# Mutations in a nanobody designed against a DUF2007 domain-containing protein

The starting design is a 121-residue nanobody (VHH) that sits with all three complementarity-determining regions (CDRs) and part of its framework against a DUF2007 domain-containing protein from a Candidatus Aenigmatarchaeota archaeon. Every structure and binding effect described here is a computational prediction, not a measurement.

Target sequence: MDAVFFIKKERYENIKNMLLSDDMVSRQSLDFRDNKVLGMENEGYYLKISGSKESIEKARKIIGSSGKELIGKEKELILKKINEQENDAVAGFGNIFG

Starting nanobody sequence: QVQLQESGGGLVQPGGSLRLSCAASGRSFRIYNMSWFRQAPGKEREFVATANWISGKLFYADSVQGRFTVSRDNAKNTVYLQMNSLKPEDTAVYYCAINAEIPSGHVLRYWGQGTQVTVSS

Folding the sequences together gives this model.
């Protein structure tokens, strides 16, 4: 199960540390990307989280008003851009495990 | 980029012990956490243990609590899983996974290839 969040630039370091220090959330697949690296205009970061429904719900609570969850076409666009960067095999392969 | 290599698996009798290692290698990266997962034949992958570099906390699945211990050697970018009092139900391929920051500022997930642990008389 995947979720995508936008995180405000000024909150990013705090939210990143909270997510990465949380027992349940931090053991999931977390993919944080700078908007500029994805070619997006808004300052901030995207998070892709792949994990359990419970872990995603906790991430949602931690992020709160510091960001927003992306849905629909906006979510699909960000996932597509992340996948395009992964196809270069620079940050590990999706096939390394599976 | 970051590569993970597990080692230390093998065949052991019930009640025995094994120590798994997971070595991270690559250029410039910062580890945020390392987790051990396992997958037995015909089962879904399950969480075993995690070490968190930010909180300093260690967490274990209920099924291994008190028998398994995670430790780390920061100088070698290596984490260990000490497995004691092994049972046949601990038989699985054991994988390590990390969340790590690379020089671009991205935080990414990396997986090892796995090491087989077999507990059988």
């Amino acid at each position: 199960m995947d979720a995508v969040f936008f995180i405000k630039k000024e909150r990013y370091e705090n939210i990143k540390n909270m997510l990465l220090s949380d027992d349940m959330v931090s053991r999931q697949s977390l993919d944080f990307r700078d908007n500029k690296v994805l070619g997006m205009e808004n300052e901030g970061y995207y998070l892709k989280i792949s994990g359990s429904k419970e872990s995603i719900e906790k991430a949602r609570k931690i992020i709160g008003s510091s960001g927003k969850e992306l849905i629909g076409k906006e979510k699909e666009l960000i996932l597509k851009k992340i996948n395009e960067q992964e196809n270069d095999a620079v940050a590990g392969f999706g096939n390394i495990f599976g | 980029q970051v590569q993970l290599q597990e080692s230390g698996g093998g065949l052991v009798q019930p009640g025995g012990s094994l120590r798994l290692s997971c070595a991270a290698s690559g250029r410039s990266f910062r580890i945020y956490n390392m987790s051990w997962f396992r997958q037995a034949p015909g089962k879904e992958r399950e969480f075993v243990a995690t070490a968190n570099w930010i909180s300093g906390k260690l967490f274990y699945a209920d099924s291994v609590q008190g028998r398994f211990t995670v430790s780390r050697d920061n100088a070698k970018n290596t984490v260990y899983l000490q497995m004691n009092s092994l049972k046949p139900e601990d038989t699985a391929v054991y994988y390590c996974a990390i969340n790590a920051e690379i020089p671009s500022g991205h935080v990414l997930r990396y997986w090892g290839q796995g090491t087989q642990v077999t507990v059988s008389s």

Numbering is sequential along each chain, with no antibody scheme. In CDR1 and CDR2, binder Tyr32 and Ile54 rest on target Leu20, a helical residue, while binder Asn33 and Asn52 hydrogen-bond to target Ser26. CDR3 runs along the target strand spanning Ser29 to Asp34. In the framework, Phe47 meets target Arg27, and Arg45, Tyr95 and Trp111 meet target Phe97.

All mutations are in the binder. Each mutant is made from, and compared with, the best design so far, called the incumbent.

(1) Valine 107 in CDR3 is changed to phenylalanine. The valine lies against target Leu20 and Phe32, and its backbone hydrogen-bonds to that of Phe32. The predicted effect is negative. The mutant cannot be placed reliably on the target; a plausible reason is that the ring needs more room than the closely paired backbones allow.

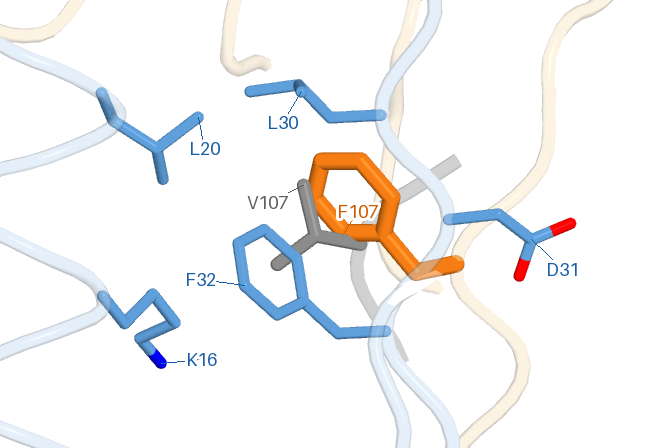
Valine 107 to phenylalanine near target Leu20 and Phe32, with the old side chain gray, the new one orange and target residues blue. Dashes in these pictures mark polar contacts in a single prediction; a bond that most other predictions lack is treated as absent in the text.

(2) Tyrosine 32 to isoleucine is combined with tyrosine 110 to phenylalanine. Binder Tyr32 touches target Leu20, whereas Tyr110 in CDR3 has no lasting contact. Predicted binding is essentially unchanged, and the incumbent stays. In a shifted pose, Ile32 keeps the contact and Phe110 reaches target Ile96. That hydrophobic gain may be offset elsewhere: binder Val107 loses its backbone hydrogen bond, His106 leaves target Val37, and binder Arg30 nears the like charge of target Lys16.

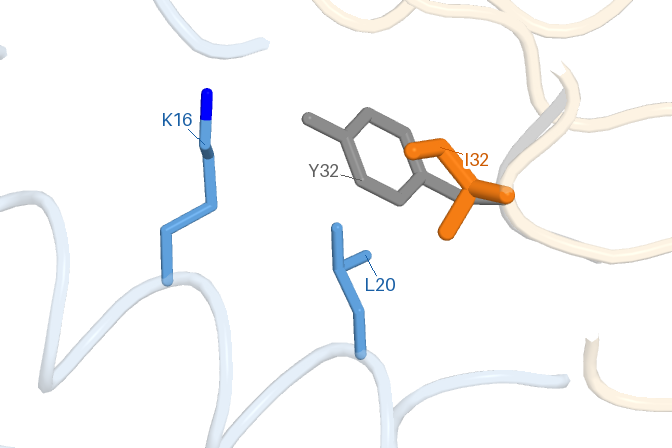
Tyrosine 32 to isoleucine, with target Lys16 and Leu20.

(3) Leucine 108, which only brushes target Leu30, Asp31 and Arg33, is changed to tryptophan. This mutant is predicted to bind more weakly. No dependable pose emerges, perhaps because the large indole cannot fit beside the target strand without displacing CDR3.

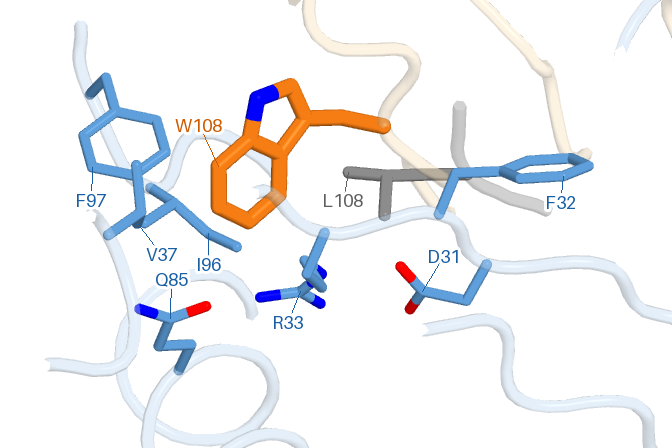
Leucine 108 to tryptophan, with target residues including Asp31, Phe32 and Arg33.

(4) This mutant carries serine 55 to threonine, phenylalanine 59 to histidine and valine 107 to phenylalanine. In CDR2, Ser55 grazes target Ser21 and Phe59 has no consistent partner; Val107 sits on target Leu20 and Phe32. The predicted effect is negative, and the placement is uncertain. Phe107 is unfavorable alone and could account for this, so the CDR2 mutations cannot be judged.

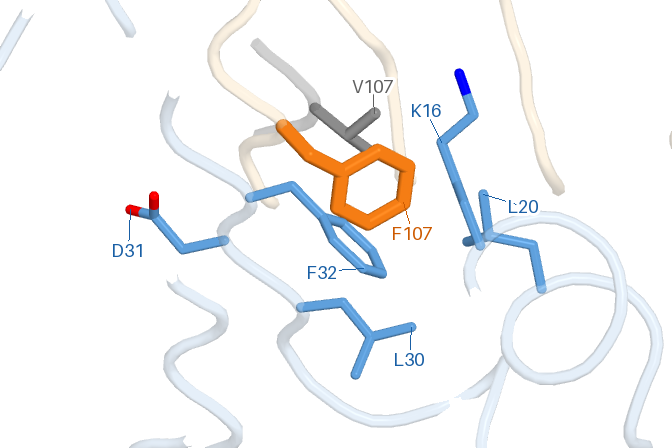
Valine 107 to phenylalanine, with the mutant laid onto the incumbent's pose near target Leu20 and Phe32.

(5) Asparagine 33 in CDR1, which hydrogen-bonds to the backbone of target Ser26, is changed to histidine. Weaker binding is predicted, with no well-defined complex. Histidine can also form hydrogen bonds, but its ring may not reproduce the geometry of the smaller amide.

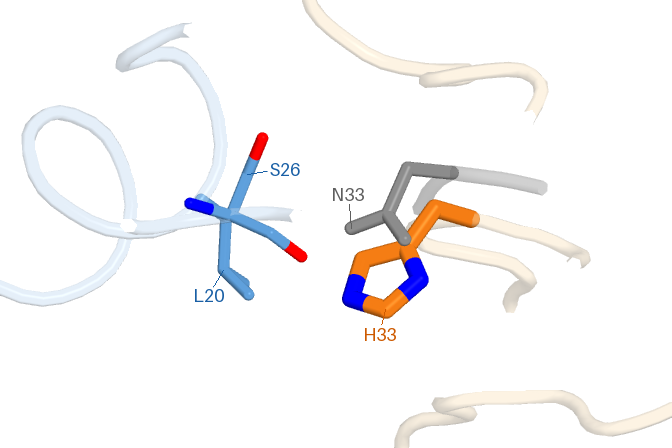
Asparagine 33 to histidine, with target Leu20 and Ser26.

(6) Asparagine 99 in CDR3 is changed to alanine. The asparagine hydrogen-bonds to the target backbone at Ser26 and Gln28. The mutation has a negative predicted effect and leaves the pose unresolved. A methyl group cannot make those bonds and probably offers too little packing to compensate.

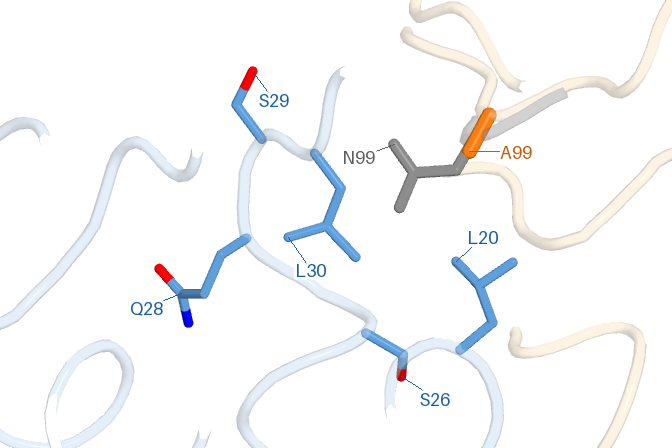
Asparagine 99 to alanine, near target Ser26, Gln28 and Leu30.

(7) Tyrosine 32 to glutamine, asparagine 33 to histidine and isoleucine 54 to tyrosine are introduced together. Between them, the original residues touch target Leu20, Ser21 and Ser26. The mutant is predicted to bind more weakly and has no settled position. His33 may be sufficient cause, given mutant 5, although altered packing around target Leu20 could contribute.

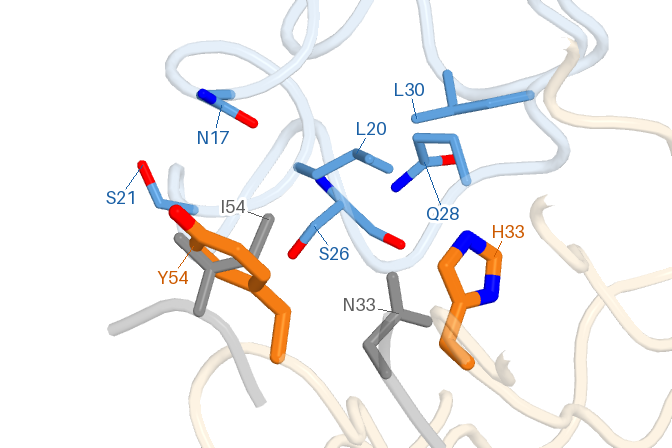
Asparagine 33 to histidine and isoleucine 54 to tyrosine, near target Asn17, Leu20, Ser21 and Ser26.

(8) Phenylalanine 59 to glycine accompanies arginine 109 to valine. Phe59 makes no stable contact, while Arg109 hydrogen-bonds to the backbone of target Arg27 and leans on target Ser29. The predicted effect is negative, and no new contacts can be assigned reliably. Valine lacks arginine's reach and hydrogen-bond donors, and glycine may loosen CDR2; either could be responsible.

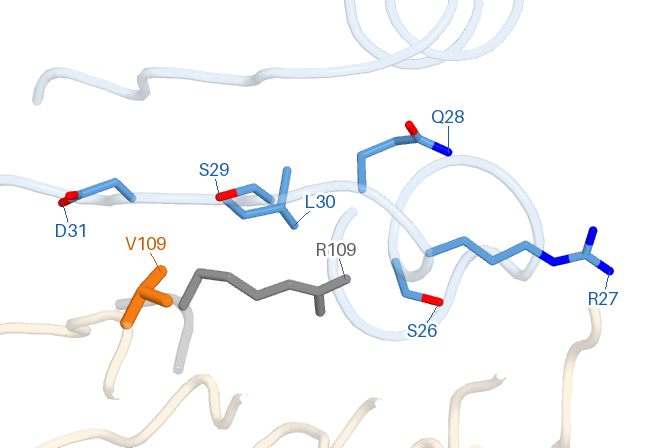
Arginine 109 to valine, with target Ser26 through Asp31.

(9) The mutations are serine 35 to isoleucine, isoleucine 54 to glycine and glycine 105 to tyrosine. Ser35 and Gly105 lightly touch target Arg27 and Tyr12, respectively, and Ile54 covers target Leu20 and Ser21. Binding is predicted to weaken, with no trustworthy pose. Lost packing at position 54 and added bulk at the other sites are both possible causes.

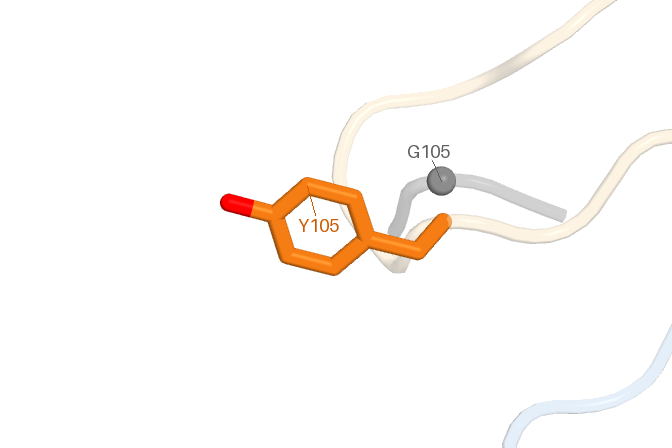
Glycine 105 to tyrosine, with no target residue close enough to be drawn.

(10) Asparagine 33, the partner of the target Ser26 backbone, is changed to isoleucine. The predicted effect is negative, and the complex is poorly defined. Isoleucine is branched and has no polar group. Together with the histidine result, this suggests that the site prefers a compact amide.

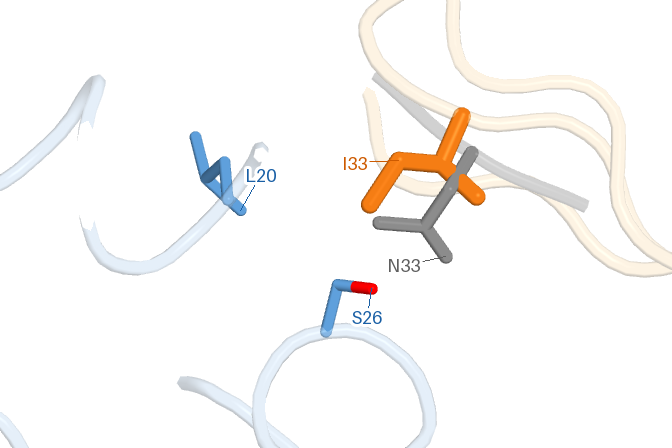
Asparagine 33 to isoleucine, with target Leu20 and Ser26.

(11) Asparagine 33 to threonine is paired with histidine 106 to aspartate. Binder Asn33 bonds to target Ser26, and His106 lies against target Arg33 and Val37. The mutant is predicted to bind more weakly and cannot be positioned with confidence. Threonine may be too short for the hydrogen bond, or aspartate may lose the histidine's packing; the effects are not separated.

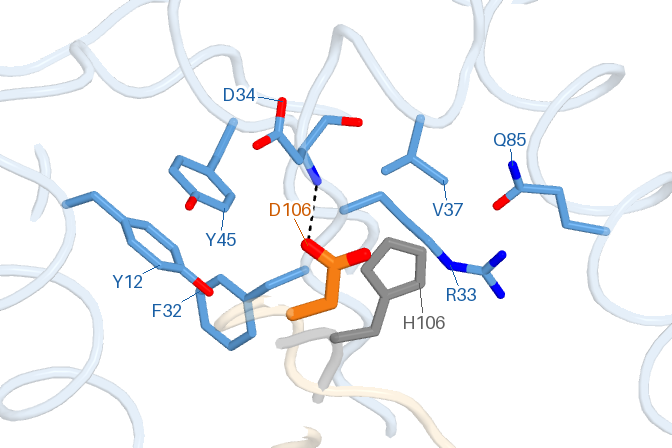
Histidine 106 to aspartate, near target Arg33, Asp34 and Val37.

(12) This mutant combines isoleucine 54 to valine, asparagine 99 to tyrosine and histidine 106 to serine. Ile54 touches target Leu20 and Ser21, Asn99 bonds to target Ser26 and Gln28, and His106 meets target Arg33 and Val37. The predicted effect is positive, and the mutant becomes the incumbent. Tyr99 lies against target Leu20 and Leu30 and hydrogen-bonds to the target backbone at Gln28 and Leu30. Val54 now touches target Asn17, and Ser106 only skims the strand. Binder Asn33 and Asn52 lose their bonds to target Ser26, as does Arg109 to target Arg27. Tyrosine plausibly helps by covering hydrophobic surface while keeping a polar tip, which alanine cannot do, but no mutant isolates its contribution.

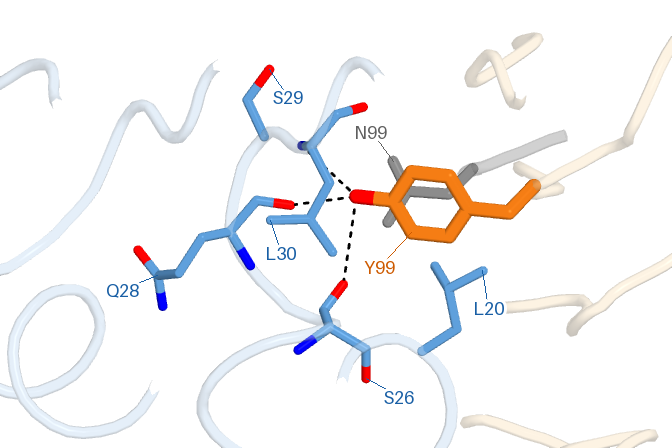
Asparagine 99 to tyrosine, near target Leu20, Gln28 and Leu30.

(13) Tryptophan 53 to arginine is made with serine 104 to threonine. Trp53 in CDR2 has no persistent contact, and Ser104 in CDR3 just reaches target Asp34 and Val37. Predicted to bind much more tightly, this mutant replaces the incumbent. Thr104 settles against target Val37, while Arg53 still has no regular partner. Binder Asn33 gains a hydrogen bond to the target Leu20 backbone, Ser55 meets target Ser21, and Val107 leaves target Lys16. Threonine's extra methyl group probably suits the neighboring valine, but the contacts do not explain so large an effect, and Arg53 may share the credit.

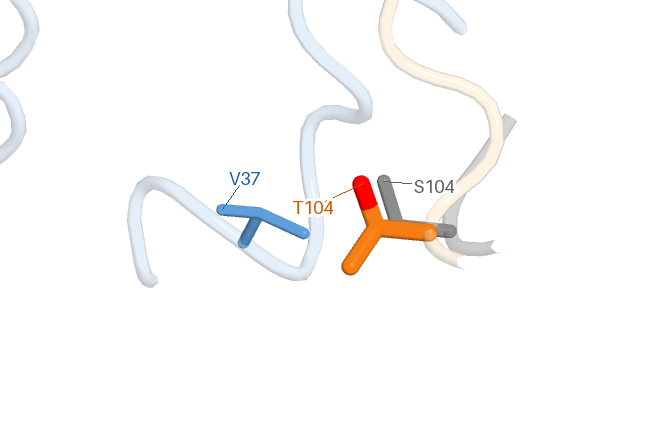
Serine 104 to threonine, with target Val37.

(14) Leucine 108, which now rests on target Arg33, is changed to arginine. The predicted effect is neutral, so leucine is retained. Arg108 touches target Asp31 and forms a salt bridge with target Glu86, and the backbone of Thr104 gains a bond to target Tyr45. However, the new positive charge lies close to target Arg33, and repulsion may cancel the gains.

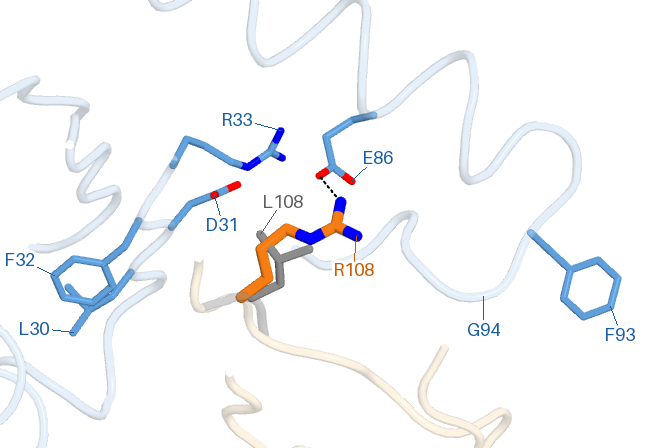
Leucine 108 to arginine, near target Asp31, Arg33 and Glu86.

(15) Glutamate 101 to tyrosine is combined with tyrosine 110 to valine. Glu101 forms a salt bridge with target Lys16 while lying near the like charge of target Glu13; Tyr110 has no sustained contact. The mutant is predicted to bind much more weakly. Tyr101 finds no steady partner, and Val110 touches target Gly94. Loss of the salt bridge is the likeliest cause, apparently outweighing any relief of repulsion, although the smaller side chain at position 110 may also matter.

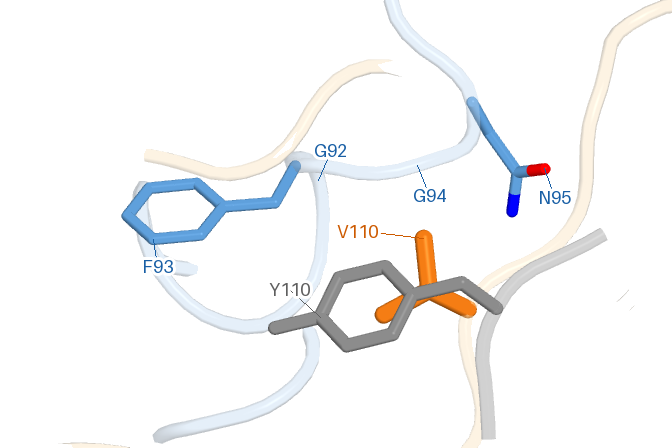
Tyrosine 110 to valine, with target Gly92 through Asn95.

(16) Phenylalanine 59 to tyrosine accompanies serine 106 to tryptophan. In the incumbent, Phe59 touches target Asp23, while Ser106 contacts target Arg33 and hydrogen-bonds to the target Asp34 backbone. The predicted effect is negative. Tyr59 keeps the same partner. Trp106 spreads over target Arg33, Val37 and Gln85 but lacks the hydrogen bond; Thr104 also leaves target Val37, and Gly105 loses a backbone bond to target Tyr12. The indole probably gains its contacts at its neighbors' expense, although it is not tested alone.

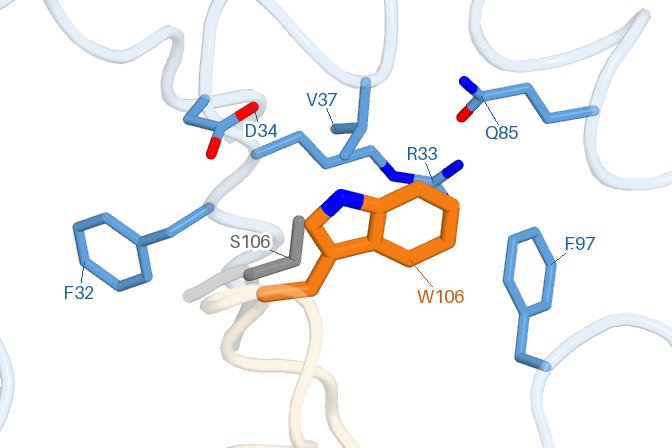
Serine 106 to tryptophan, near target Arg33, Asp34, Val37 and Gln85.

(17) Isoleucine 102, a CDR3 residue without a regular target contact, is changed to tyrosine. The mutant is predicted to bind more tightly and becomes the incumbent. The pose shifts, with Tyr102 against target Gly92 and Phe93. Binder Pro103 also meets target Phe93, and Thr104 gains hydrogen bonds to target Tyr45 and Ala91. In exchange, binder Tyr32 leaves target Lys16, Ser55 leaves target Ser21, and Arg109 loses a bond to target Ser26. The flat ring likely suits a helical surface formed by glycine and phenylalanine, helping the loop engage it.

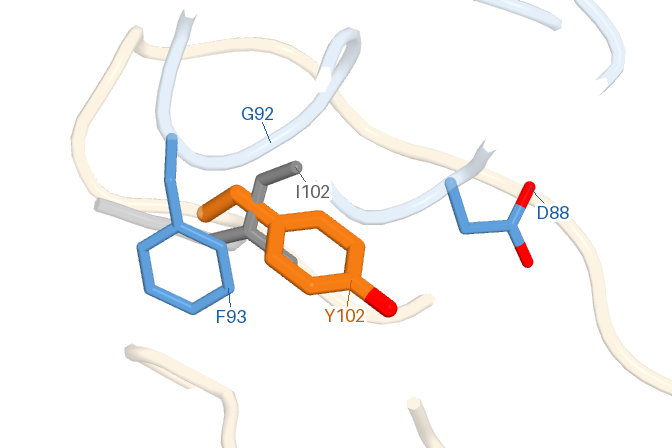
Isoleucine 102 to tyrosine, with target Asp88, Gly92 and Phe93.

Mutant 17 is the best design overall and is predicted to bind much more tightly than the starting nanobody. It carries Val54, Tyr99 and Ser106 from mutant 12, Arg53 and Thr104 from mutant 13, and Tyr102.

Final nanobody sequence: QVQLQESGGGLVQPGGSLRLSCAASGRSFRIYNMSWFRQAPGKEREFVATANRVSGKLFYADSVQGRFTVSRDNAKNTVYLQMNSLKPEDTAVYYCAIYAEYPTGSVLRYWGQGTQVTVSS

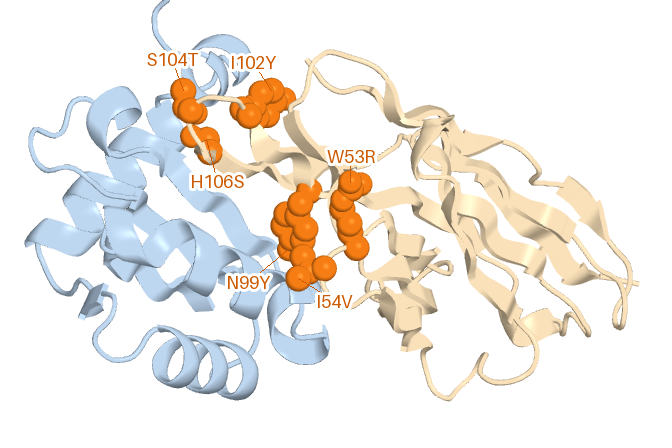
The whole final complex, with the target pale blue, the binder pale orange and side chains that differ from the start as orange spheres.

The predictions favor a binder that covers the target's hydrophobic Leu20, Leu30 and Phe32 while hydrogen-bonding to the adjacent backbone. In the best design, this calls for an aromatic residue with a polar tip at binder position 99, a compact valine at 107 and asparagine at 33, supported by binder Tyr32 and Asn52. They also favor an acidic residue at 101 facing target Lys16, and tyrosine at 102 against target Gly92 and Phe93. Small hydroxyl-bearing residues appear to suit positions 104 and 106, near target Val37 and Asp34. The support for Tyr99, Glu101, Thr104 and Ser106 comes from combined mutations and is less direct.

The predictions disfavor large aromatic residues at binder positions 107 and 108, and probably tryptophan at 106. They also argue against replacing binder Asn33, shortening position 99 to alanine and, most likely, removing the charge at 101. A positive charge at 108, beside target Arg33, brings no predicted benefit even when it forms a salt bridge.